A tyrosine on a strand of peptidyl-tRNA hydrolase, close to a loop carrying two consecutive prolines, marked the target site for a 69-residue helical minibinder. All structures and outcomes described here were computed predictions, and none was tested experimentally.

Target sequence: MEREIVQYHIVNSDLIKAYNVPSSKMSVQIGHGCTIIAVEYGHTNLFKEWYGERGNKQKKIVLRGKEKELNKLIELGAIPVYDNGINHVPPGSMTEVVFPPMPKEEAPKIIKRLQIYNG

Starting binder sequence: NKKKEIKKLIKQISKINKAFRKVWEYFQRLIKKAGKKGRKELEKQEKAIMEKLSVQLDVLRAKFEVARQ

Modelled complex:
């Protein structure tokens, strides 16, 4: 039986609401998070299992959460992603947090309460 | 202790980020109201304050990266 391995992204809904951040900008930030995970965790067995043969798996789930929830997720191992570009947001704002690939059953309970980010 | 250090750093970073947002929003309001002559001086003042906050934030983020490894 093959277990499901997922890379969770949680975008900052407080930031999106406060500054009306478009999905195109959030997509770029999610991409930034993907790169961080690949660079820092690409050598791990979980990442390789998640990545699949020639990258054919790579399941991701993108959720939205309030900044307080994102801070709690950082305490649980999520990596913050900051905006360094020219945007409608304050420079250096935390745009999302991203977890290294993990078994779905090991996801923190907070994850279960969060809604899908649908743009 | 590692978890306590991470939690402490998250709080400190959050505090500096909130200060950053307040300064940024304050200057956005002033710049929006200013004419062309006033805008450059306000941008200069904003940059100076933001650089000081950015130094503090960079130090905390570097400590955070060490702590989470």
């Amino acid at each position: 039986m093959e277990r499901e391995i997922v890379q969770y992204h949680i975008v900052n809904s407080d930031l999106i609401k406060a500054y009306n951040v478009p999905s195109s900008k959030m997509s770029v930030q999610i991409g930034h998070g993907c790169t961080i995970i690949a660079v820092e965790y690409g050598h791990t067995n979980l990442f390789k299992e998640w990545y699949g043969e020639r990258g054919n798996k790579q399941k991701k789930i993108v959720l939205r959460g309030k900044e307080k929830e994102l801070n709690k997720l950082i305490e649980l191992g999520a990596i913050p992603v900051y905006d360094n570009g020219i945007n409608h947001v304050p420079p250096g704002s935390m745009t999302e947090v991203v977890f290294p690939p993990m078994p779905k059953e090991e996801a923190p309970k907070i994850i279960k309460r969060l809604q899908i980010y649908n743009g | 202790n590692k978890k306590k250090e991470i939690k402490k750093l998250i709080k400190q970073i959050s505090k500096i980020n909130k200060a950053f947002r307040k300064v940024w929003e304050y200057f956005q309001r002033l710049i929006k109201k200013a004419g062309k002559k006033g805008r450059k001086e306000l941008e200069k003042q904003e940059k100076a304050i933001m650089e000081k906050l950015s130094v503090q934030l960079d130090v905390l983020r570097a400590k955070f990266e060490v702590a989470r490894q």

The site comprised that tyrosine, Y82, its strand neighbors I79 and P80, a loop from N87 to M94, and the helical residues Y19, E40, Y41, E67, N71, I74 and E75. Each candidate was made by editing the current lead, which at first was the starting binder.

## Candidate 1: I10R and R61T

With I10R and R61T, the binder was predicted to grip the target far more loosely than the current lead. On the binder's first helix, I10 had packed against target N71, I74 and E75. On the second, R61 had rested against target Y82 and hydrogen-bonded to the G92 backbone. The candidate could not be placed reliably on the target, and the effects of the two edits could not be separated.

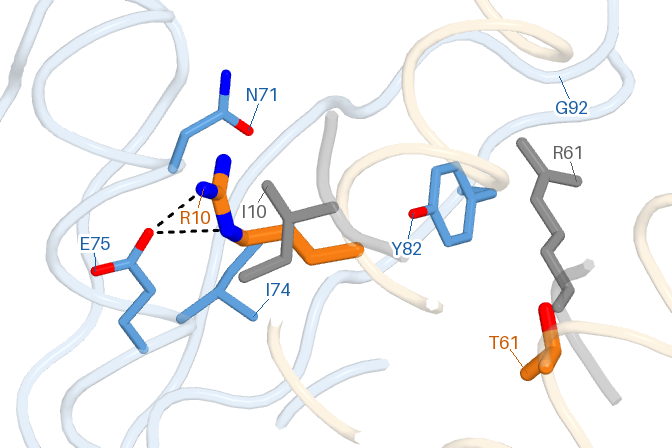
I10R and R61T with target N71, I74, E75, Y82 and G92; in close-ups, old side chains are gray, new ones orange and target residues blue. The close-ups each come from a single predicted structure, whose polar contacts are dashed; only those that persist from model to model count as bonds in the text.

## Candidate 2: R61K and R68Q

In the R61K and R68Q variant, predicted recognition of the target was far poorer. Binder R68, on the second helix, had formed a salt bridge with target E40 and packed against I79. Glutamine removed that charge, while lysine at 61 kept its charge but lacked arginine's flat guanidinium group. No dependable arrangement emerged, and either edit could have been responsible.

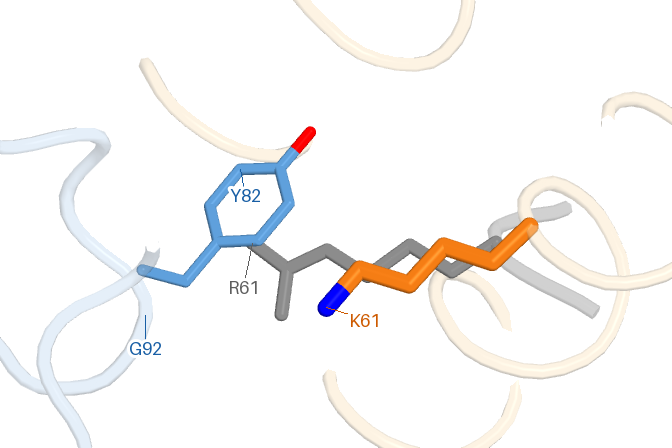
R61K with target Y82 and G92.

## Candidate 3: I10E

I10E was modelled as a strongly affinity-reducing change. The position of the binder became uncertain, leaving no new contacts to examine. A carboxylate was probably a poor replacement for isoleucine beside the target's nonpolar I74 and acidic E75.

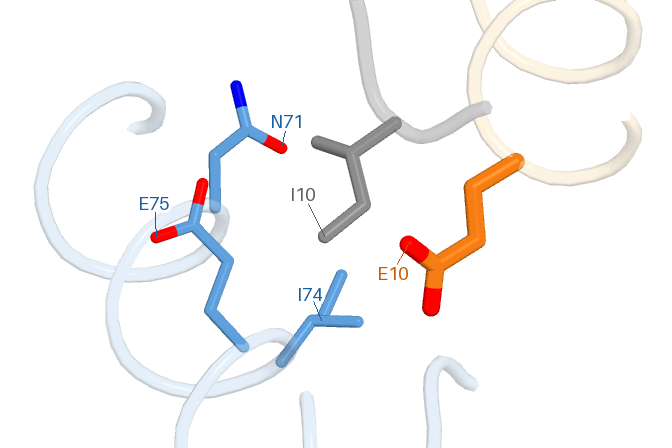
I10E with target N71, I74 and E75.

## Candidate 4: K7Y

The computed outcome of K7Y was a large loss of binding. Binder K7, early in the first helix, had lain against target E75. A flexible, positive side chain may have suited that acidic neighbor better than a bulky ring, although the edited complex was too uncertain to show this.

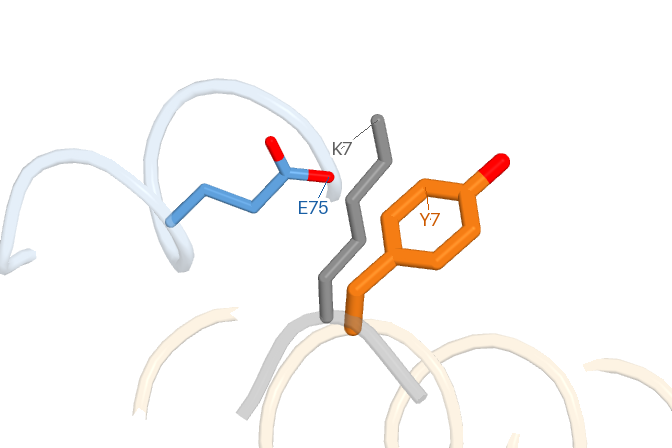
K7Y with target E75.

## Candidate 5: I13L and R68S

For I13L with R68S, predicted binding became much worse. Binder I13, on the first helix, had only grazed target Y82, whereas R68 had paired with target E40, a salt bridge serine could not make. That loss was a plausible cause, but it was not isolated, and the candidate had no well-defined placement.

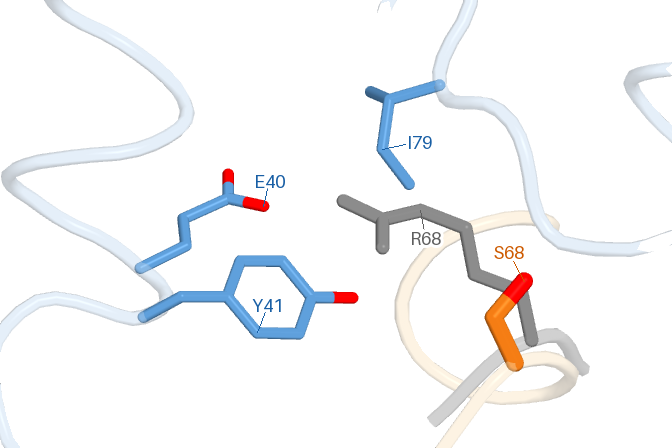
R68S with target E40, Y41 and I79.

## Candidate 6: W24Y and R68N

Together, W24Y and R68N were predicted to be highly unfavorable for binding. Binder W24, on the first helix, had spanned target Y19 and the loop residues H88, V89 and P90. Tyrosine offered a smaller ring, and asparagine removed the charge facing target E40. Both could have mattered, but no trustworthy complex was obtained.

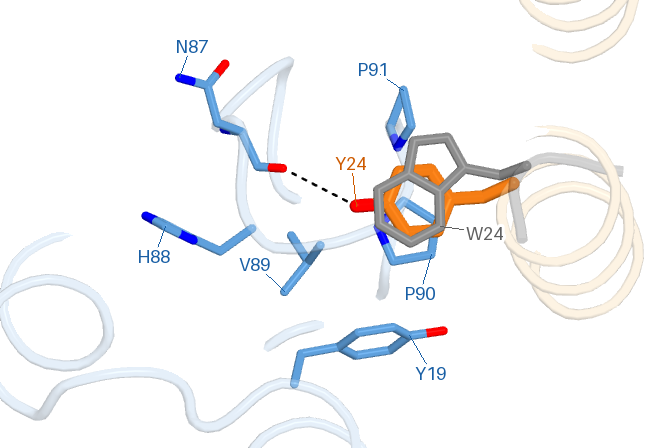
W24Y with target Y19 and the loop from N87 to P91.

## Candidate 7: R61Y

Once R61Y was made, the binder was expected to hold the target far more loosely than the current lead. The new ring's contacts could not be established. Tyrosine might in principle have stacked on target Y82, but it presumably failed to reproduce the way arginine lay against that ring while reaching the G92 backbone.

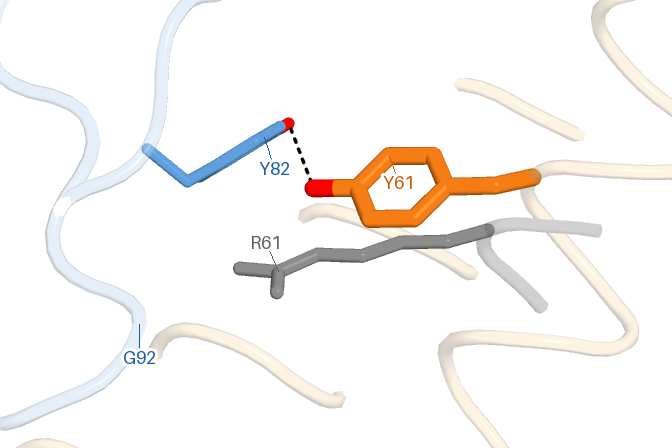
R61Y with target Y82 and G92.

## Candidate 8: R68H

In the R68H variant, modelled recognition was much poorer. The binder had no reliable orientation, this time after an edit at position 68 alone. Histidine, like the glutamine, serine and asparagine tried earlier, is shorter than arginine and largely uncharged, suggesting a need for both reach and positive charge near target E40 and I79.

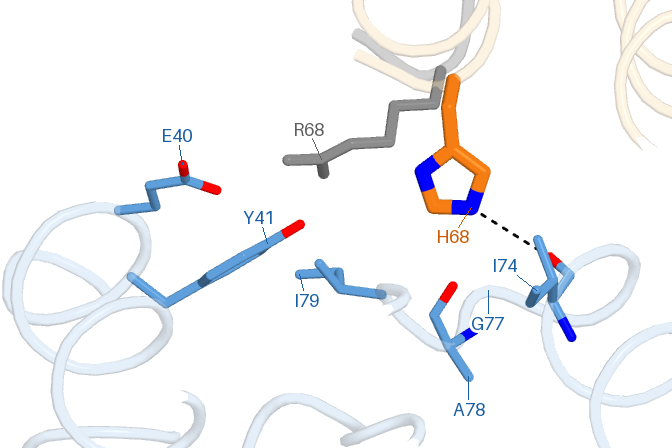
R68H with target residues including E40, Y41 and I79.

## Candidate 9: R21H and W24L

The combination of R21H and W24L sharply reduced predicted affinity. Binder R21, on the first helix, had formed a salt bridge with target E67 and packed against P90. Histidine probably weakened that pairing, and leucine offered the target loop much less surface than tryptophan. The new contacts were unresolved, and neither edit could be singled out.

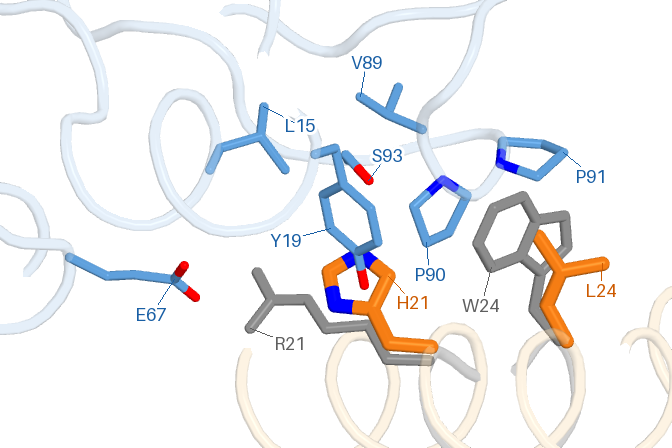
R21H and W24L, overlaid on the earlier design's pose, with target residues including Y19, E67, V89 and P90.

## Candidate 10: I10L

The outcome of I10L was a large loss of predicted binding. Leucine preserved the size and nonpolar character of isoleucine, yet the binder could not be positioned with confidence. The patch formed by target N71, I74 and E75 may therefore have selected for shape, since leucine, glutamate and arginine all lack isoleucine's branch at the beta carbon.

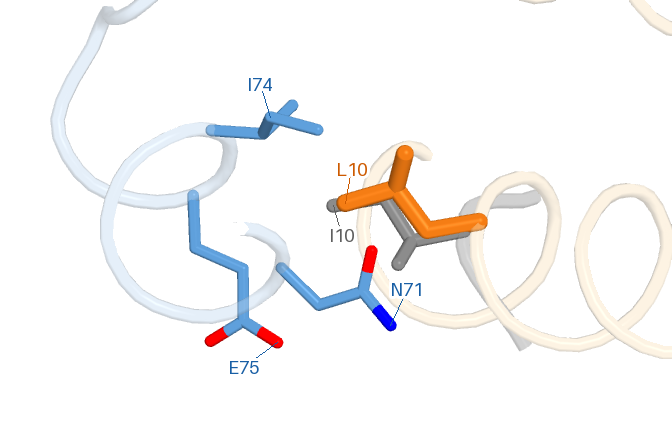
I10L with target N71, I74 and E75.

## Candidate 11: R21K

In the case of R21K, computed binding became worse. Lysine retained the salt bridge with target E67 and the packing against P90, and it also touched Y19. These contacts did not explain the decline.

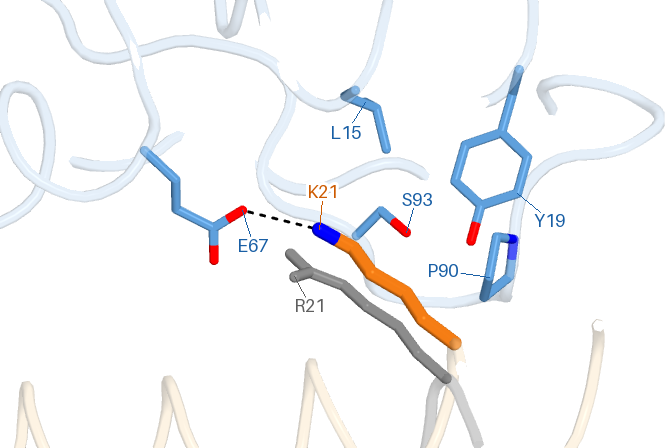
R21K with target residues including Y19, E67 and P90.

## Candidate 12: S14L

S14L was predicted to be strongly unfavorable for binding. Binder S14, on the first helix, had made only glancing contact with target N71. The larger leucine may have crowded the target helix, although the resulting complex was too poorly defined to confirm a clash. The starting binder remained the current lead.

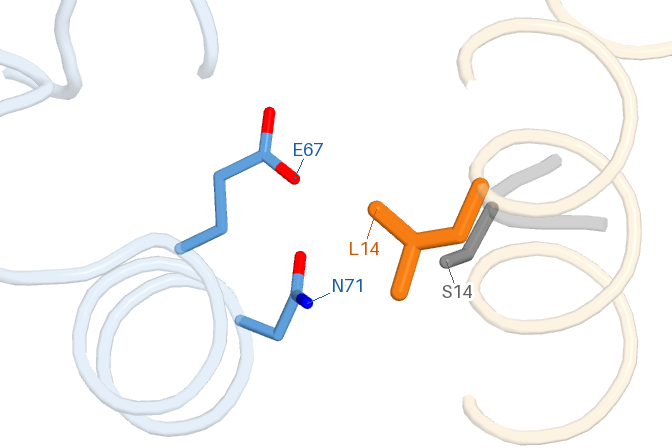
S14L with target E67 and N71.

## Candidate 13: N17R

Once N17R was made, the binder was predicted to grip the target more tightly than the current lead. Asparagine, on the first helix, had scarcely reached target G92, whereas arginine hydrogen-bonded to its backbone. The longer side chain apparently closed the gap to a loop where glycine left the backbone accessible. Binder W24 also gained packing against target P91. This candidate became the current lead.

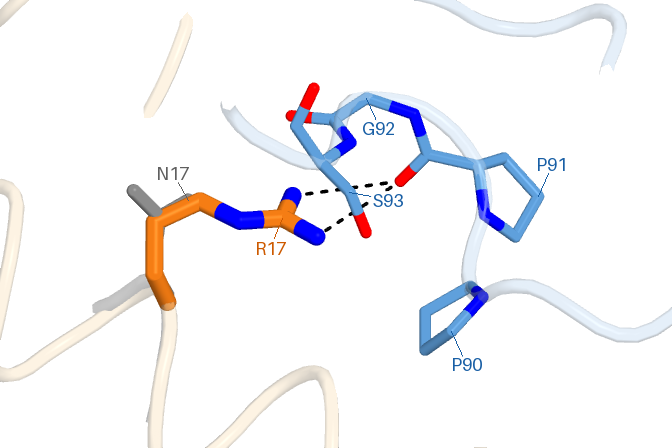
N17R with target P90, P91, G92 and S93.

## Candidate 14: L57F

In the L57F variant, predicted recognition of the target was better. Leucine, on the second helix, had made no persistent contact, but phenylalanine packed against target Y82 and G92, probably because its broad ring could cover both. Binder I13 gained contact with target Y82, and binder M50 with target P91. The improvement came despite the loss of the salt bridge from binder R21 to target E67 and of the hydrogen bond from binder R61 to target G92. L57F joined N17R in the current lead.

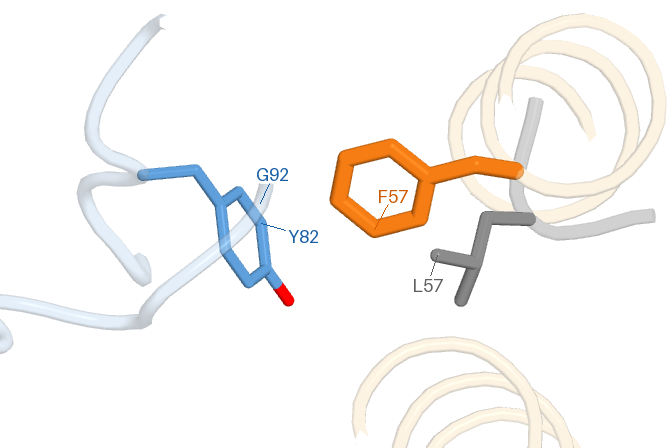
L57F with target Y82 and G92.

## Candidate 15: I10V and E25D

Together, I10V and E25D were modelled as an affinity-enhancing change. Valine kept the packing against target N71 and I74 but gave up E75, and it shared isoleucine's beta branch, consistent with the shape preference inferred earlier. Aspartate, further along the first helix, preserved glutamate's hydrogen bond to target Y19.

Binder R17 exchanged its backbone hydrogen bond to target G92 for a hydrogen bond to N71 and packing against E67 and G92, while binder I13 lost its contact with target Y82. Neither edit could be credited alone, and both were carried into the current lead.

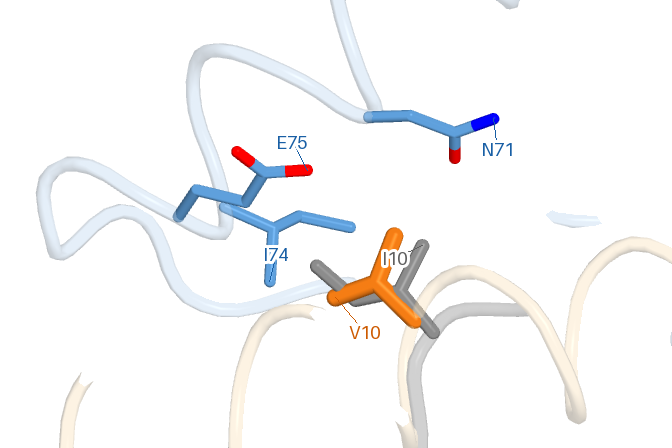
I10V with target N71, I74 and E75.

## Candidate 16: R21H and F27Y

The outcome of R21H with F27Y was no real change in predicted binding. Histidine lacked the salt bridge that arginine could make with target E67, but it kept the P90 contact and both packed against and hydrogen-bonded to Y19, perhaps in compensation. Neither residue at binder position 27 engaged the target consistently. Binder R17 reverted to its hydrogen bond with the target G92 backbone, giving up its recently gained contacts.

This tolerance of R21H pointed to W24L as the likelier cause of the loss in candidate 9, although the surrounding sequence differed. The current lead was retained.

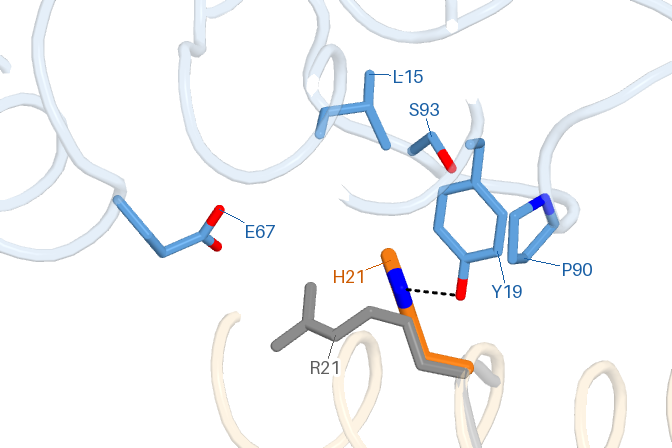
R21H with target residues including Y19, E67 and P90.

## Candidate 17: Y26K

With Y26K, computed binding stayed about where it was. Neither tyrosine nor lysine at this first-helix position made lasting contact with the target, which probably explained why so different a side chain was tolerated. Binder R17 lost its packing against target E67 at no evident cost. The edit was not carried forward.

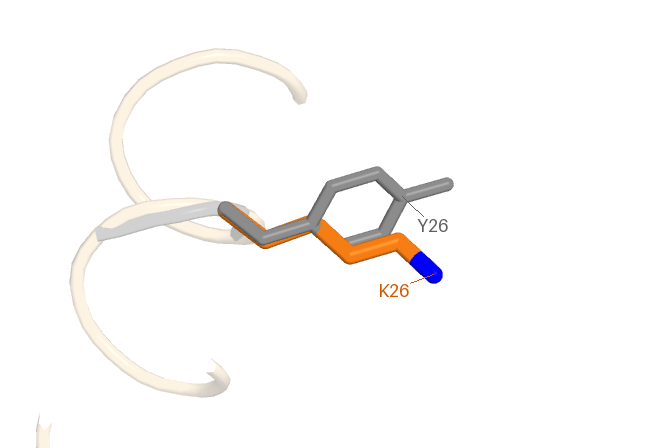
Y26K, with no target residue near enough to be drawn.

## Final design

The best design overall was candidate 15, which carried I10V, N17R, E25D and L57F. It was predicted to bind far better than the starting binder, with a confidently modelled interface.

Final binder sequence: NKKKEIKKLVKQISKIRKAFRKVWDYFQRLIKKAGKKGRKELEKQEKAIMEKLSVQFDVLRAKFEVARQ

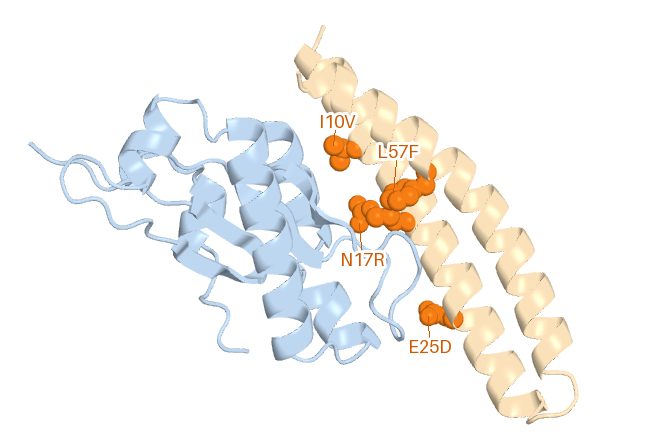
The final complex, with the target in pale blue, the binder in pale orange and side chains that differ from the start as orange spheres.

## What the target favored

The predictions favored broad side chains covering target Y82 and the proline-containing loop. Binder W24 spanned target Y19 and H88 through P91, binder F20 and M50 met target P91, and binder F57 and R61 lay against target Y82. A long, positive hydrogen-bond donor was preferred at binder position 17. In the final model, this arginine packed against target E67, Y82, G92 and M94, formed a salt bridge with E67 and hydrogen-bonded to N71.

Around this center, the predictions favored a compact, beta-branched residue at binder position 10 against target N71 and I74, with binder F64 covering target I74 and P80. Long, positive side chains suited the acidic residues: binder K7 lay beside target E75, and binder R68 paired with target E40 while contacting Y41 and I79. Either acidic residue at binder position 25 hydrogen-bonded to target Y19. At position 21, arginine fared better than lysine, and histidine was tolerated in one setting.

The edits to avoid, according to the predictions, were removing the beta branch at binder position 10, adding leucine's bulk at 14, placing tyrosine at 7 or 61, and shortening and neutralizing R68. Smaller replacements for W24 were also suspect, although they were tried only alongside other edits.